A tyrosine on a helix sat at the centre of this site, on a Regulator of ribonuclease activity B domain-containing protein from Alteromonadales. The binder was a nanobody. All structures and all gains or losses in binding were computed, and none was checked by experiment.

Target sequence: MQYPNDENGQVLQSMFERGVNLNREYEIDFFHLFNDEESAVKMAYEVDHSYENIKVKIYTNDVSKGFDVYVSVNMAPTHENITHVEVTFADIATKYGGKSDGWGFESEYNKPLKQDK

Starting nanobody: QVQLQESGGGSVQAGGSLKLSCAASGRDIGVPSFGWFRQAPGQDREFVATIFRSGNTDYADSVKGRFTISRDNAKNTGYLQMNSLKPEDTAVYYCAAIISLLDQPNIYDLYWGQGTQVTVSS

Numbering is sequential along each chain, not by an antibody scheme. In the starting model, binder Phe37, Ala96, Ile98 and Leu110 surrounded that tyrosine, target Tyr45. CDR2 covered target Glu37, Glu38, Val41 and Lys42, while CDR3 made backbone hydrogen bonds to a target strand at Ile58 and Thr60. Each candidate was built on, and compared with, the best design so far, called the template.

## Candidate 1: position 110

With p.Leu110Val in CDR3, predicted binding was essentially unchanged, and the template stayed. Leucine had lain against target Ala44, Tyr45 and Asp48. The shorter valine kept the latter two but no longer reached Ala44, apparently at little cost.

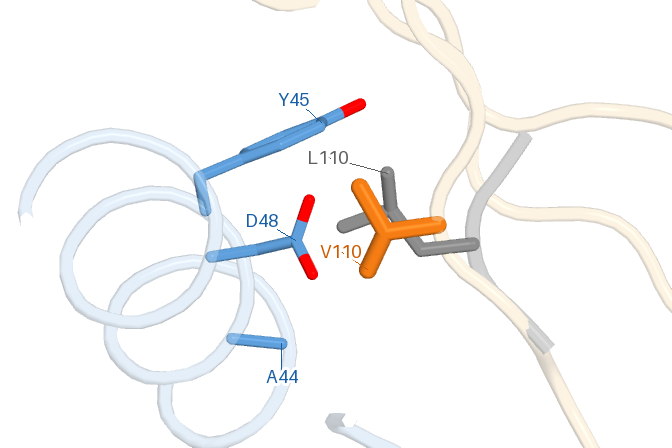
Binder p.Leu110Val near target Ala44, Tyr45 and Asp48, with the old side chain gray, the new one orange and target residues blue. Each close-up shows one of several predicted models, with close polar atoms joined by dashes; only those that persist from model to model count as bonds in the text.

## Candidate 2: position 96

The CDR3 mutation p.Ala96Tyr ranked far worse. Both side chains touched target Tyr45, but with tyrosine, CDR2 lost contacts with target Glu37, Glu38 and Lys42. The ring probably needed more room than was available and shifted the binder on the helix.

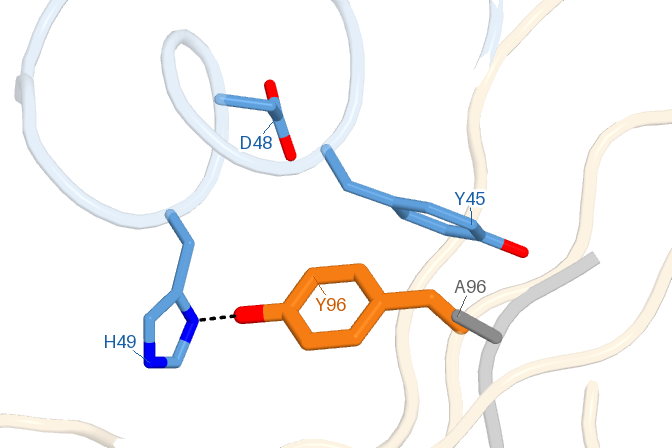
Binder p.Ala96Tyr beside target Tyr45, Asp48 and His49.

## Candidate 3: position 98

Predicted binding was reduced by p.Ile98Tyr in CDR3. Isoleucine had fitted among target Val41, Tyr45 and Ile58. Tyrosine traded Val41 for Ala44, which binder Leu110 then ceased to touch, suggesting that the ring crowded its neighbour in this hydrophobic patch.

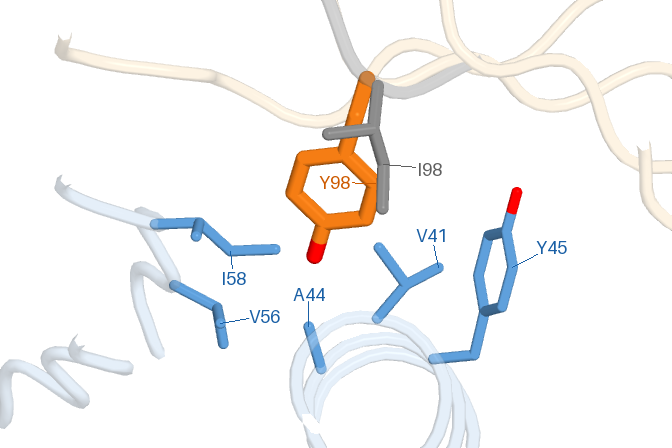
Binder p.Ile98Tyr among target Val41, Ala44, Tyr45 and Ile58.

## Candidate 4: position 109

A candidate carrying p.Asp109Tyr in CDR3 ranked level with the template and was not kept. The salt bridge to target Lys57 gave way to packing against the same lysine. Either the two interactions were of similar value, or neither contributed much.

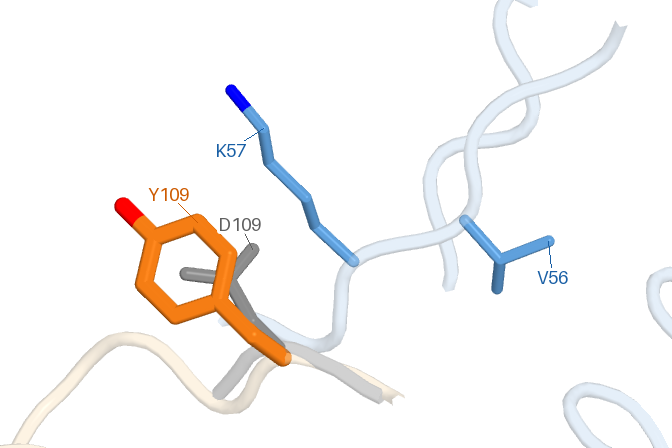
Binder p.Asp109Tyr next to target Val56 and Lys57.

## Candidate 5: position 102

The modelled interaction got weaker with p.Leu102Pro. Neither residue made lasting contact with the target, yet binder Arg45 lost its packing on target His49, and binder Leu110 came away from target Ala44. Proline restricts the backbone and may have reshaped CDR3.

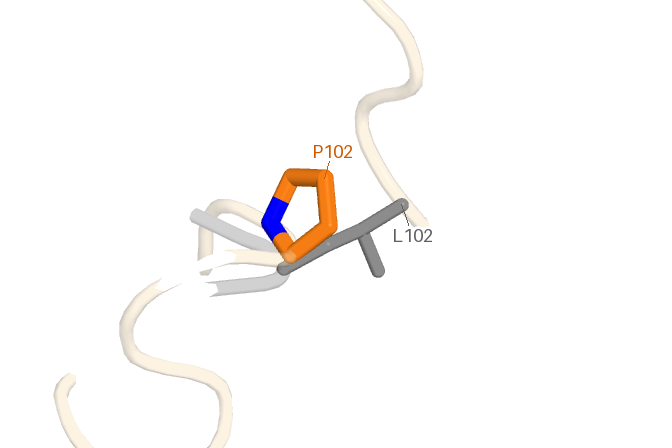
Binder p.Leu102Pro, with no target residue near enough to be drawn.

## Candidate 6: position 106

In CDR3, p.Asn106Leu underperformed in silico. Backbone hydrogen bonding to target Thr60 survived, but the packing moved from Thr60 to target Asp62. A nonpolar side chain beside a carboxylate may have been a poor exchange, though the contacts did not settle the cause.

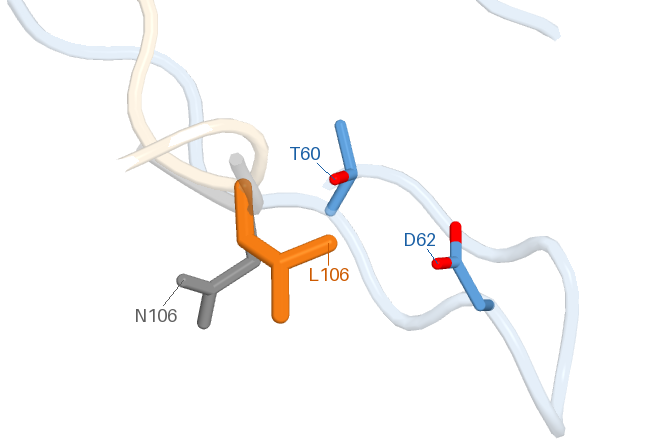
Binder p.Asn106Leu near target Thr60 and Asp62.

## Candidate 7: position 53

Predicted binding improved with p.Arg53Tyr in CDR2, which became the template. Arginine had formed a salt bridge with target Glu37. Tyrosine still packed against that glutamate and made a hydrogen bond to it involving the backbone. Binder Ser54 lost its hydrogen bond to target Glu38, and binder Asn56 its packing there. The ring perhaps sat better than a flexible arginine, whose exposed salt bridge had to compete with water.

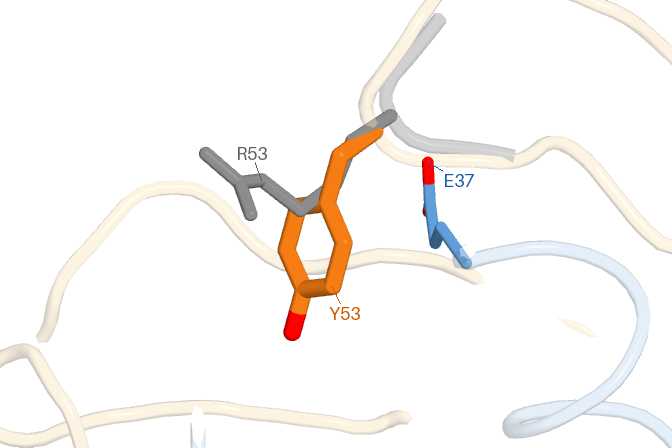
Binder p.Arg53Tyr against target Glu37.

## Candidate 8: positions 35 and 108

The pair p.Gly35Glu + p.Tyr108Arg ranked worse. In CDR1, Glu35 packed on target Tyr45 in place of glycine's backbone hydrogen bond, and binder Ser33 also engaged that ring. In CDR3, Arg108 gained a salt bridge to target Glu37 but gave up tyrosine's packing on target Ile58 and Thr60. The salt bridge from binder Asp58 to target Lys42 was among the other losses. Neither mutation could be blamed individually.

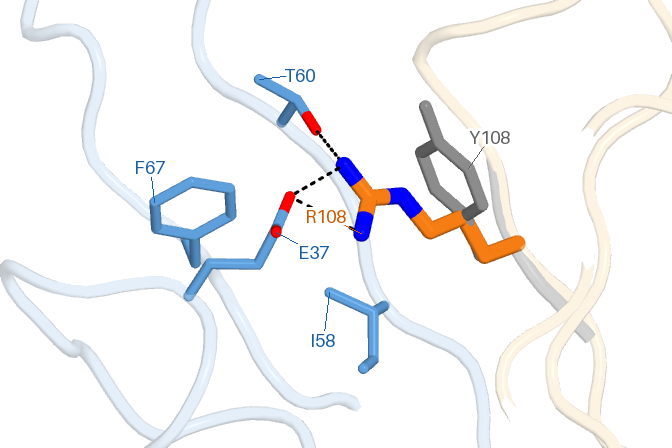
Binder p.Tyr108Arg with target Glu37, Ile58, Thr60 and Phe67.

## Candidate 9: position 54

With p.Ser54Lys in CDR2, the modelled interaction was weaker. Serine had only grazed target Glu37 and Glu38, and lysine merely brushed Glu37, forming no salt bridge. Farther away, binder Trp112 lost its packing on target His49. A positive charge near the acids was evidently not enough.

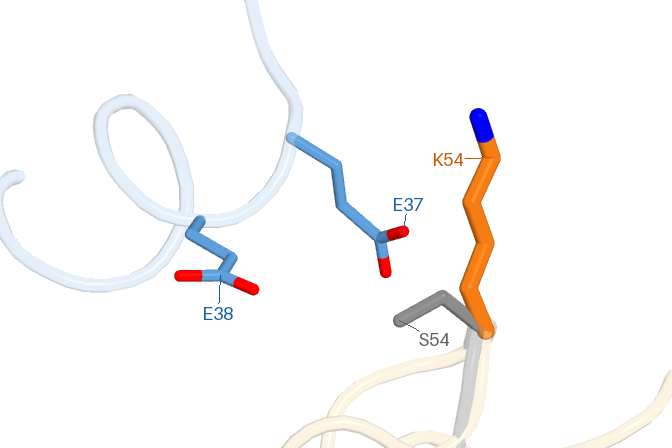
Binder p.Ser54Lys near target Glu37 and Glu38.

## Candidate 10: position 110

Predicted binding fell sharply with p.Leu110Phe. The ring kept leucine's contacts with target Ala44 and Tyr45, but left Asp48 and reached Ile58. A space that had accepted both leucine and valine was probably too tight for a rigid aromatic group.

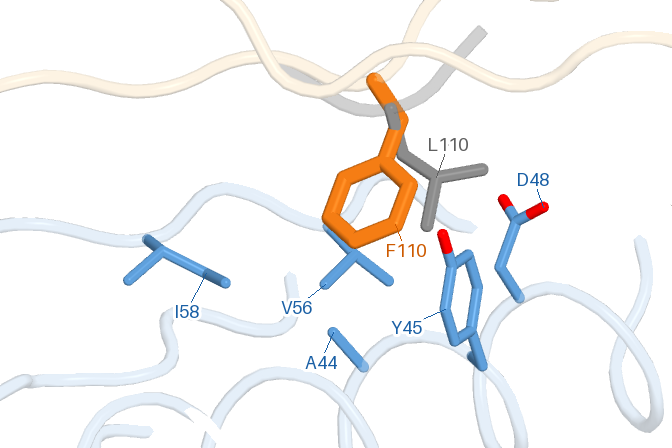
Binder p.Leu110Phe among target Ala44, Tyr45, Asp48 and Ile58.

## Candidate 11: positions 34 and 106

Together, p.Phe34Trp + p.Asn106Phe left predicted binding about the same, and neither was retained. CDR1 position 34 stayed at the fringe of target Tyr45, while binder Ser33 gained hydrogen bonds and packing there. Phe106 kept the backbone bond to target Thr60 and added contact with target Asp62, as leucine had, so touching Asp62 did not always bring a net penalty. Binder Tyr53 lost its hydrogen bond to target Glu37.

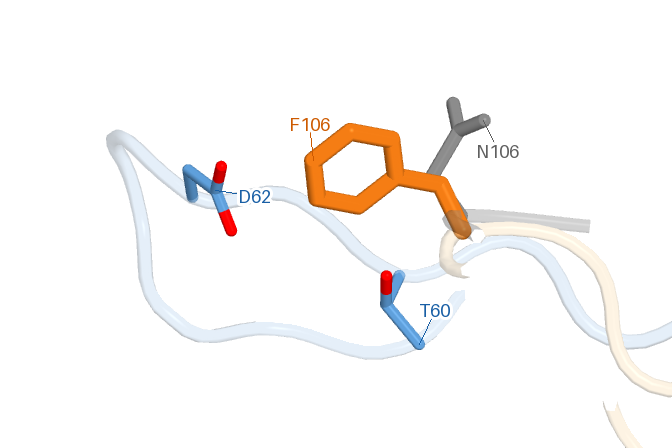
Binder p.Asn106Phe near target Thr60 and Asp62.

## Candidate 12: positions 52 and 110

The combination p.Phe52Leu + p.Leu110Val underperformed the template in silico. In CDR2, Leu52 kept phenylalanine's contacts with target Glu38 and Val41 and added Glu37, while Val110 again fell short of target Ala44. Binder Ser33 gained a hydrogen bond to target Glu37. However, binder Asn56 lost its bond to target Glu38, and binder Asp58 came close to that like-charged residue. Valine's earlier neutrality pointed suspicion at position 52.

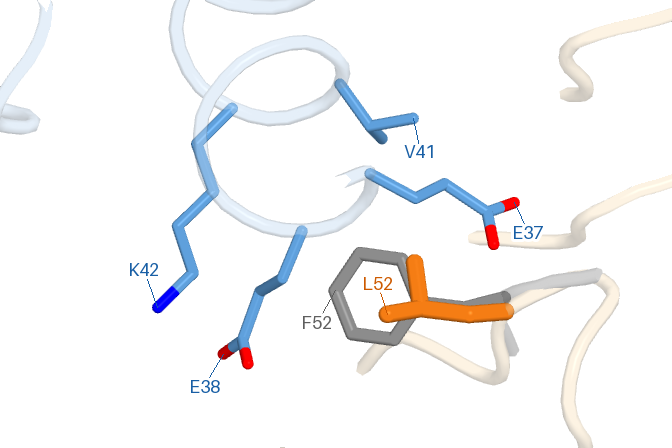
Binder p.Phe52Leu with target Glu37, Glu38, Val41 and Lys42.

## Candidate 13: position 52

On its own, p.Phe52Leu ranked far worse. Leucine again touched target Glu37, Glu38 and Val41, with the same lost Asn56 hydrogen bond and the same approach of binder Asp58 to target Glu38. The aromatic ring had probably held CDR2 in a position that kept these acids apart. Why the double mutant suffered less was unclear.

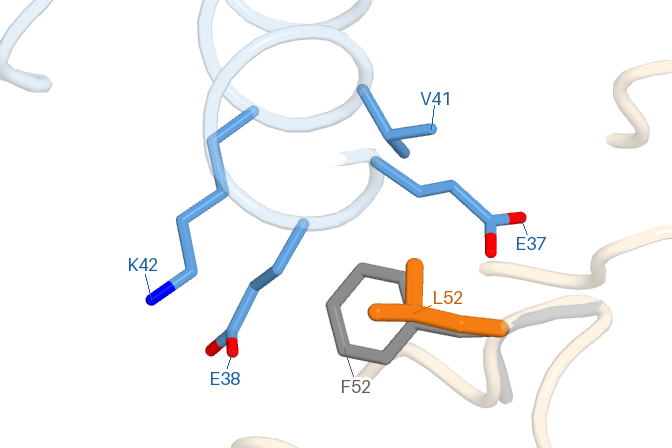
Binder p.Phe52Leu alone, facing target Glu37, Glu38, Val41 and Lys42.

## Candidate 14: positions 35 and 53

Predicted binding was greatly reduced by p.Gly35Tyr + p.Tyr53Glu. In the template, binder Gly35 had hydrogen-bonded to target Tyr45, and binder Tyr53 had rested on target Glu37. The candidate could not be placed reliably, so its contacts were unknown. Crowding at position 35 and charge repulsion at position 53 were both plausible.

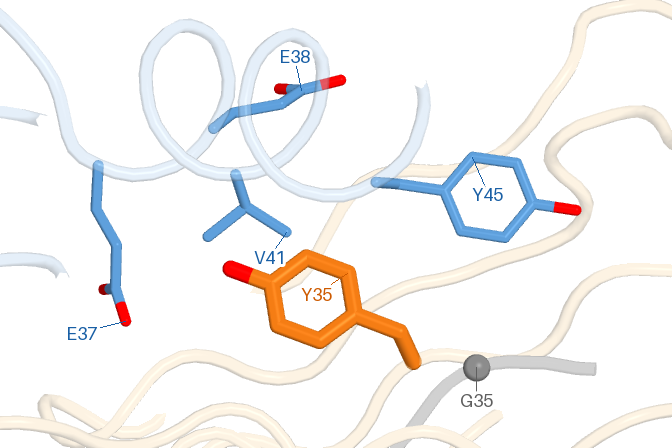
Binder p.Gly35Tyr with target Glu37, Glu38, Val41 and Tyr45.

## Candidate 15: position 110

The mutation p.Leu110Ile outperformed the template in silico and was carried forward. Isoleucine preserved the contacts with target Ala44, Tyr45 and Asp48 and also reached target Val56. Elsewhere, binder Ser54 gained a backbone hydrogen bond to target Glu37, and binder Gly35 lost its bond to target Tyr45. Shape seemed to be the key: isoleucine branches like valine but extends farther, without phenylalanine's bulk.

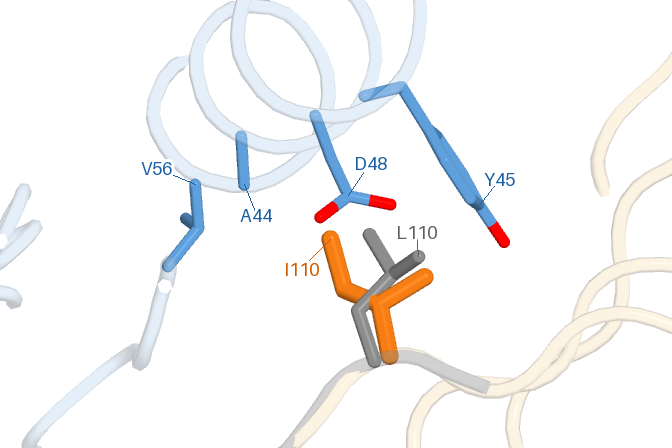
Binder p.Leu110Ile among target Ala44, Tyr45, Asp48 and Val56.

## Candidate 16: positions 54 and 108

The modelled interaction became much weaker with p.Ser54Arg + p.Tyr108Met. Arg54 lost serine's hydrogen bond to target Glu37 and found no stable partner. Met108 kept the backbone bond to target Ile58, but packed on target Ile58 and Phe67 instead of Thr60. The arginine echoed the earlier lysine at position 54, although either mutation could have driven the loss.

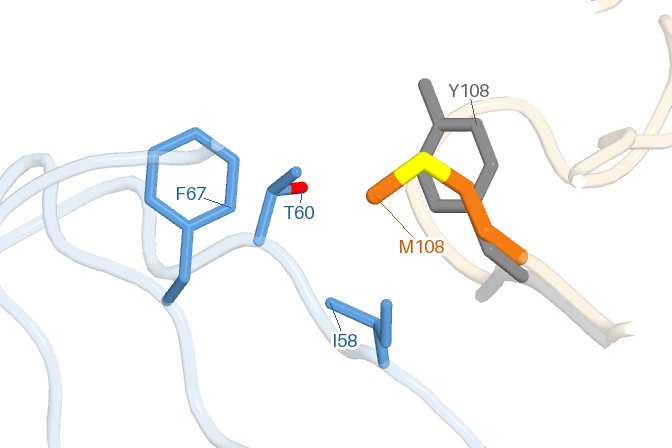
Binder p.Tyr108Met with target Ile58, Thr60 and Phe67.

## Candidate 17: positions 32 and 98

With p.Pro32Ile + p.Ile98Val, the design ranked better and became the template. In CDR1, Ile32 packed on target Glu37, where proline had made no regular contact. The smaller Val98 still touched target Val41 and Tyr45. Binder Ser33 gained hydrogen bonds and packing with Tyr45, while binder Tyr53 and Ser54 lost their bonds to Glu37. Removing proline may have freed CDR1, or valine may have eased crowding. The Ser33 contacts had also appeared in candidates that did not improve, so they were not a sufficient explanation.

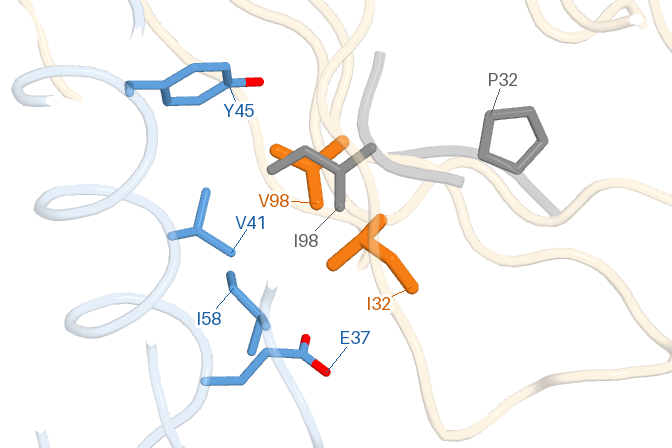
Binder p.Pro32Ile + p.Ile98Val with target Glu37, Val41, Tyr45 and Ile58.

## Candidate 18: position 52

Predicted binding was about unchanged by p.Phe52Tyr, and the template stood. Both rings covered target Glu38, Val41 and Lys42. Binder Thr50 gained packing on target Tyr45, and binder Asp58 lost packing on target Lys42. Set against the leucine result, this suggested that the ring mattered and the hydroxyl added little.

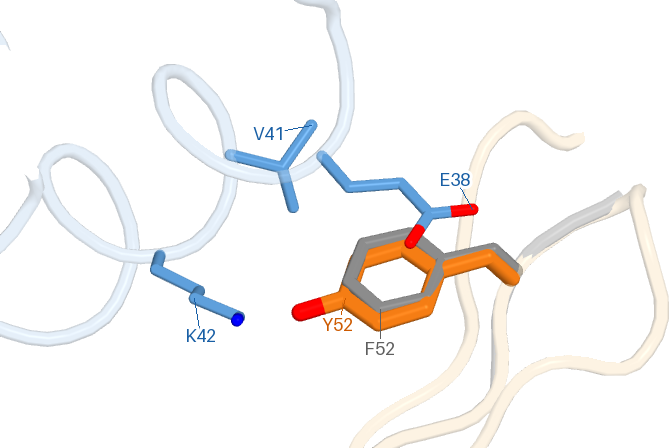
Binder p.Phe52Tyr over target Glu38, Val41 and Lys42.

## What the target wanted

The best design was candidate 17, carrying p.Pro32Ile + p.Arg53Tyr + p.Ile98Val + p.Leu110Ile. It ranked far better than the start, and its interface was predicted with confidence.

Final nanobody: QVQLQESGGGSVQAGGSLKLSCAASGRDIGVISFGWFRQAPGQDREFVATIFYSGNTDYADSVKGRFTISRDNAKNTGYLQMNSLKPEDTAVYYCAAVISLLDQPNIYDIYWGQGTQVTVSS

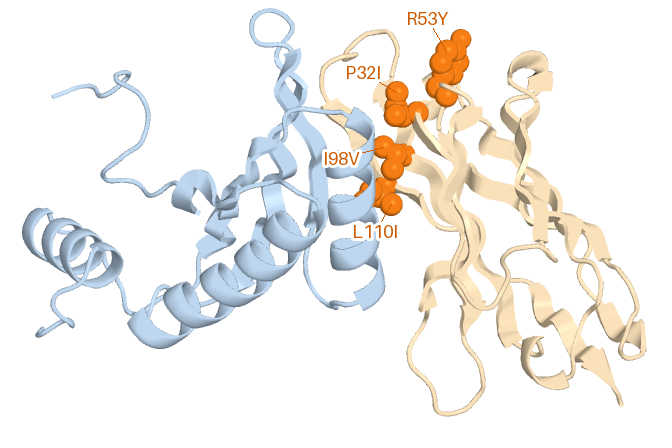
The final complex, with the target pale blue, the binder pale orange and side chains that differ from the start as orange spheres.

Around target Tyr45, the predictions favored compact binder residues: Ser33, Gly35, Ala96, valine or isoleucine at 98, and isoleucine at 110. Framework Phe37, Arg45 and Trp112 extended the interface to target Asp48 and His49. New aromatic rings at binder positions 96, 98 or 110 were disfavored.

Toward the acidic end of the helix, the predictions favored an aromatic residue at binder position 52, with Asn56 bonded to target Glu38 and Asp58 paired with target Lys42. Tyrosine beat arginine at binder position 53, although it had no clear target contact in the final model, where binder Ile32 lay against target Glu37. No candidate that added a positive charge near these glutamates improved.

Along the target strand, the best models kept backbone bonds from binder Asn106 and Tyr108 to target Thr60 and Ile58. Binder position 109 accepted aspartate or tyrosine, while Tyr108 was replaced only in pairs, both of which ranked worse. The predictions also argued against leucine at binder position 106 and proline at 102.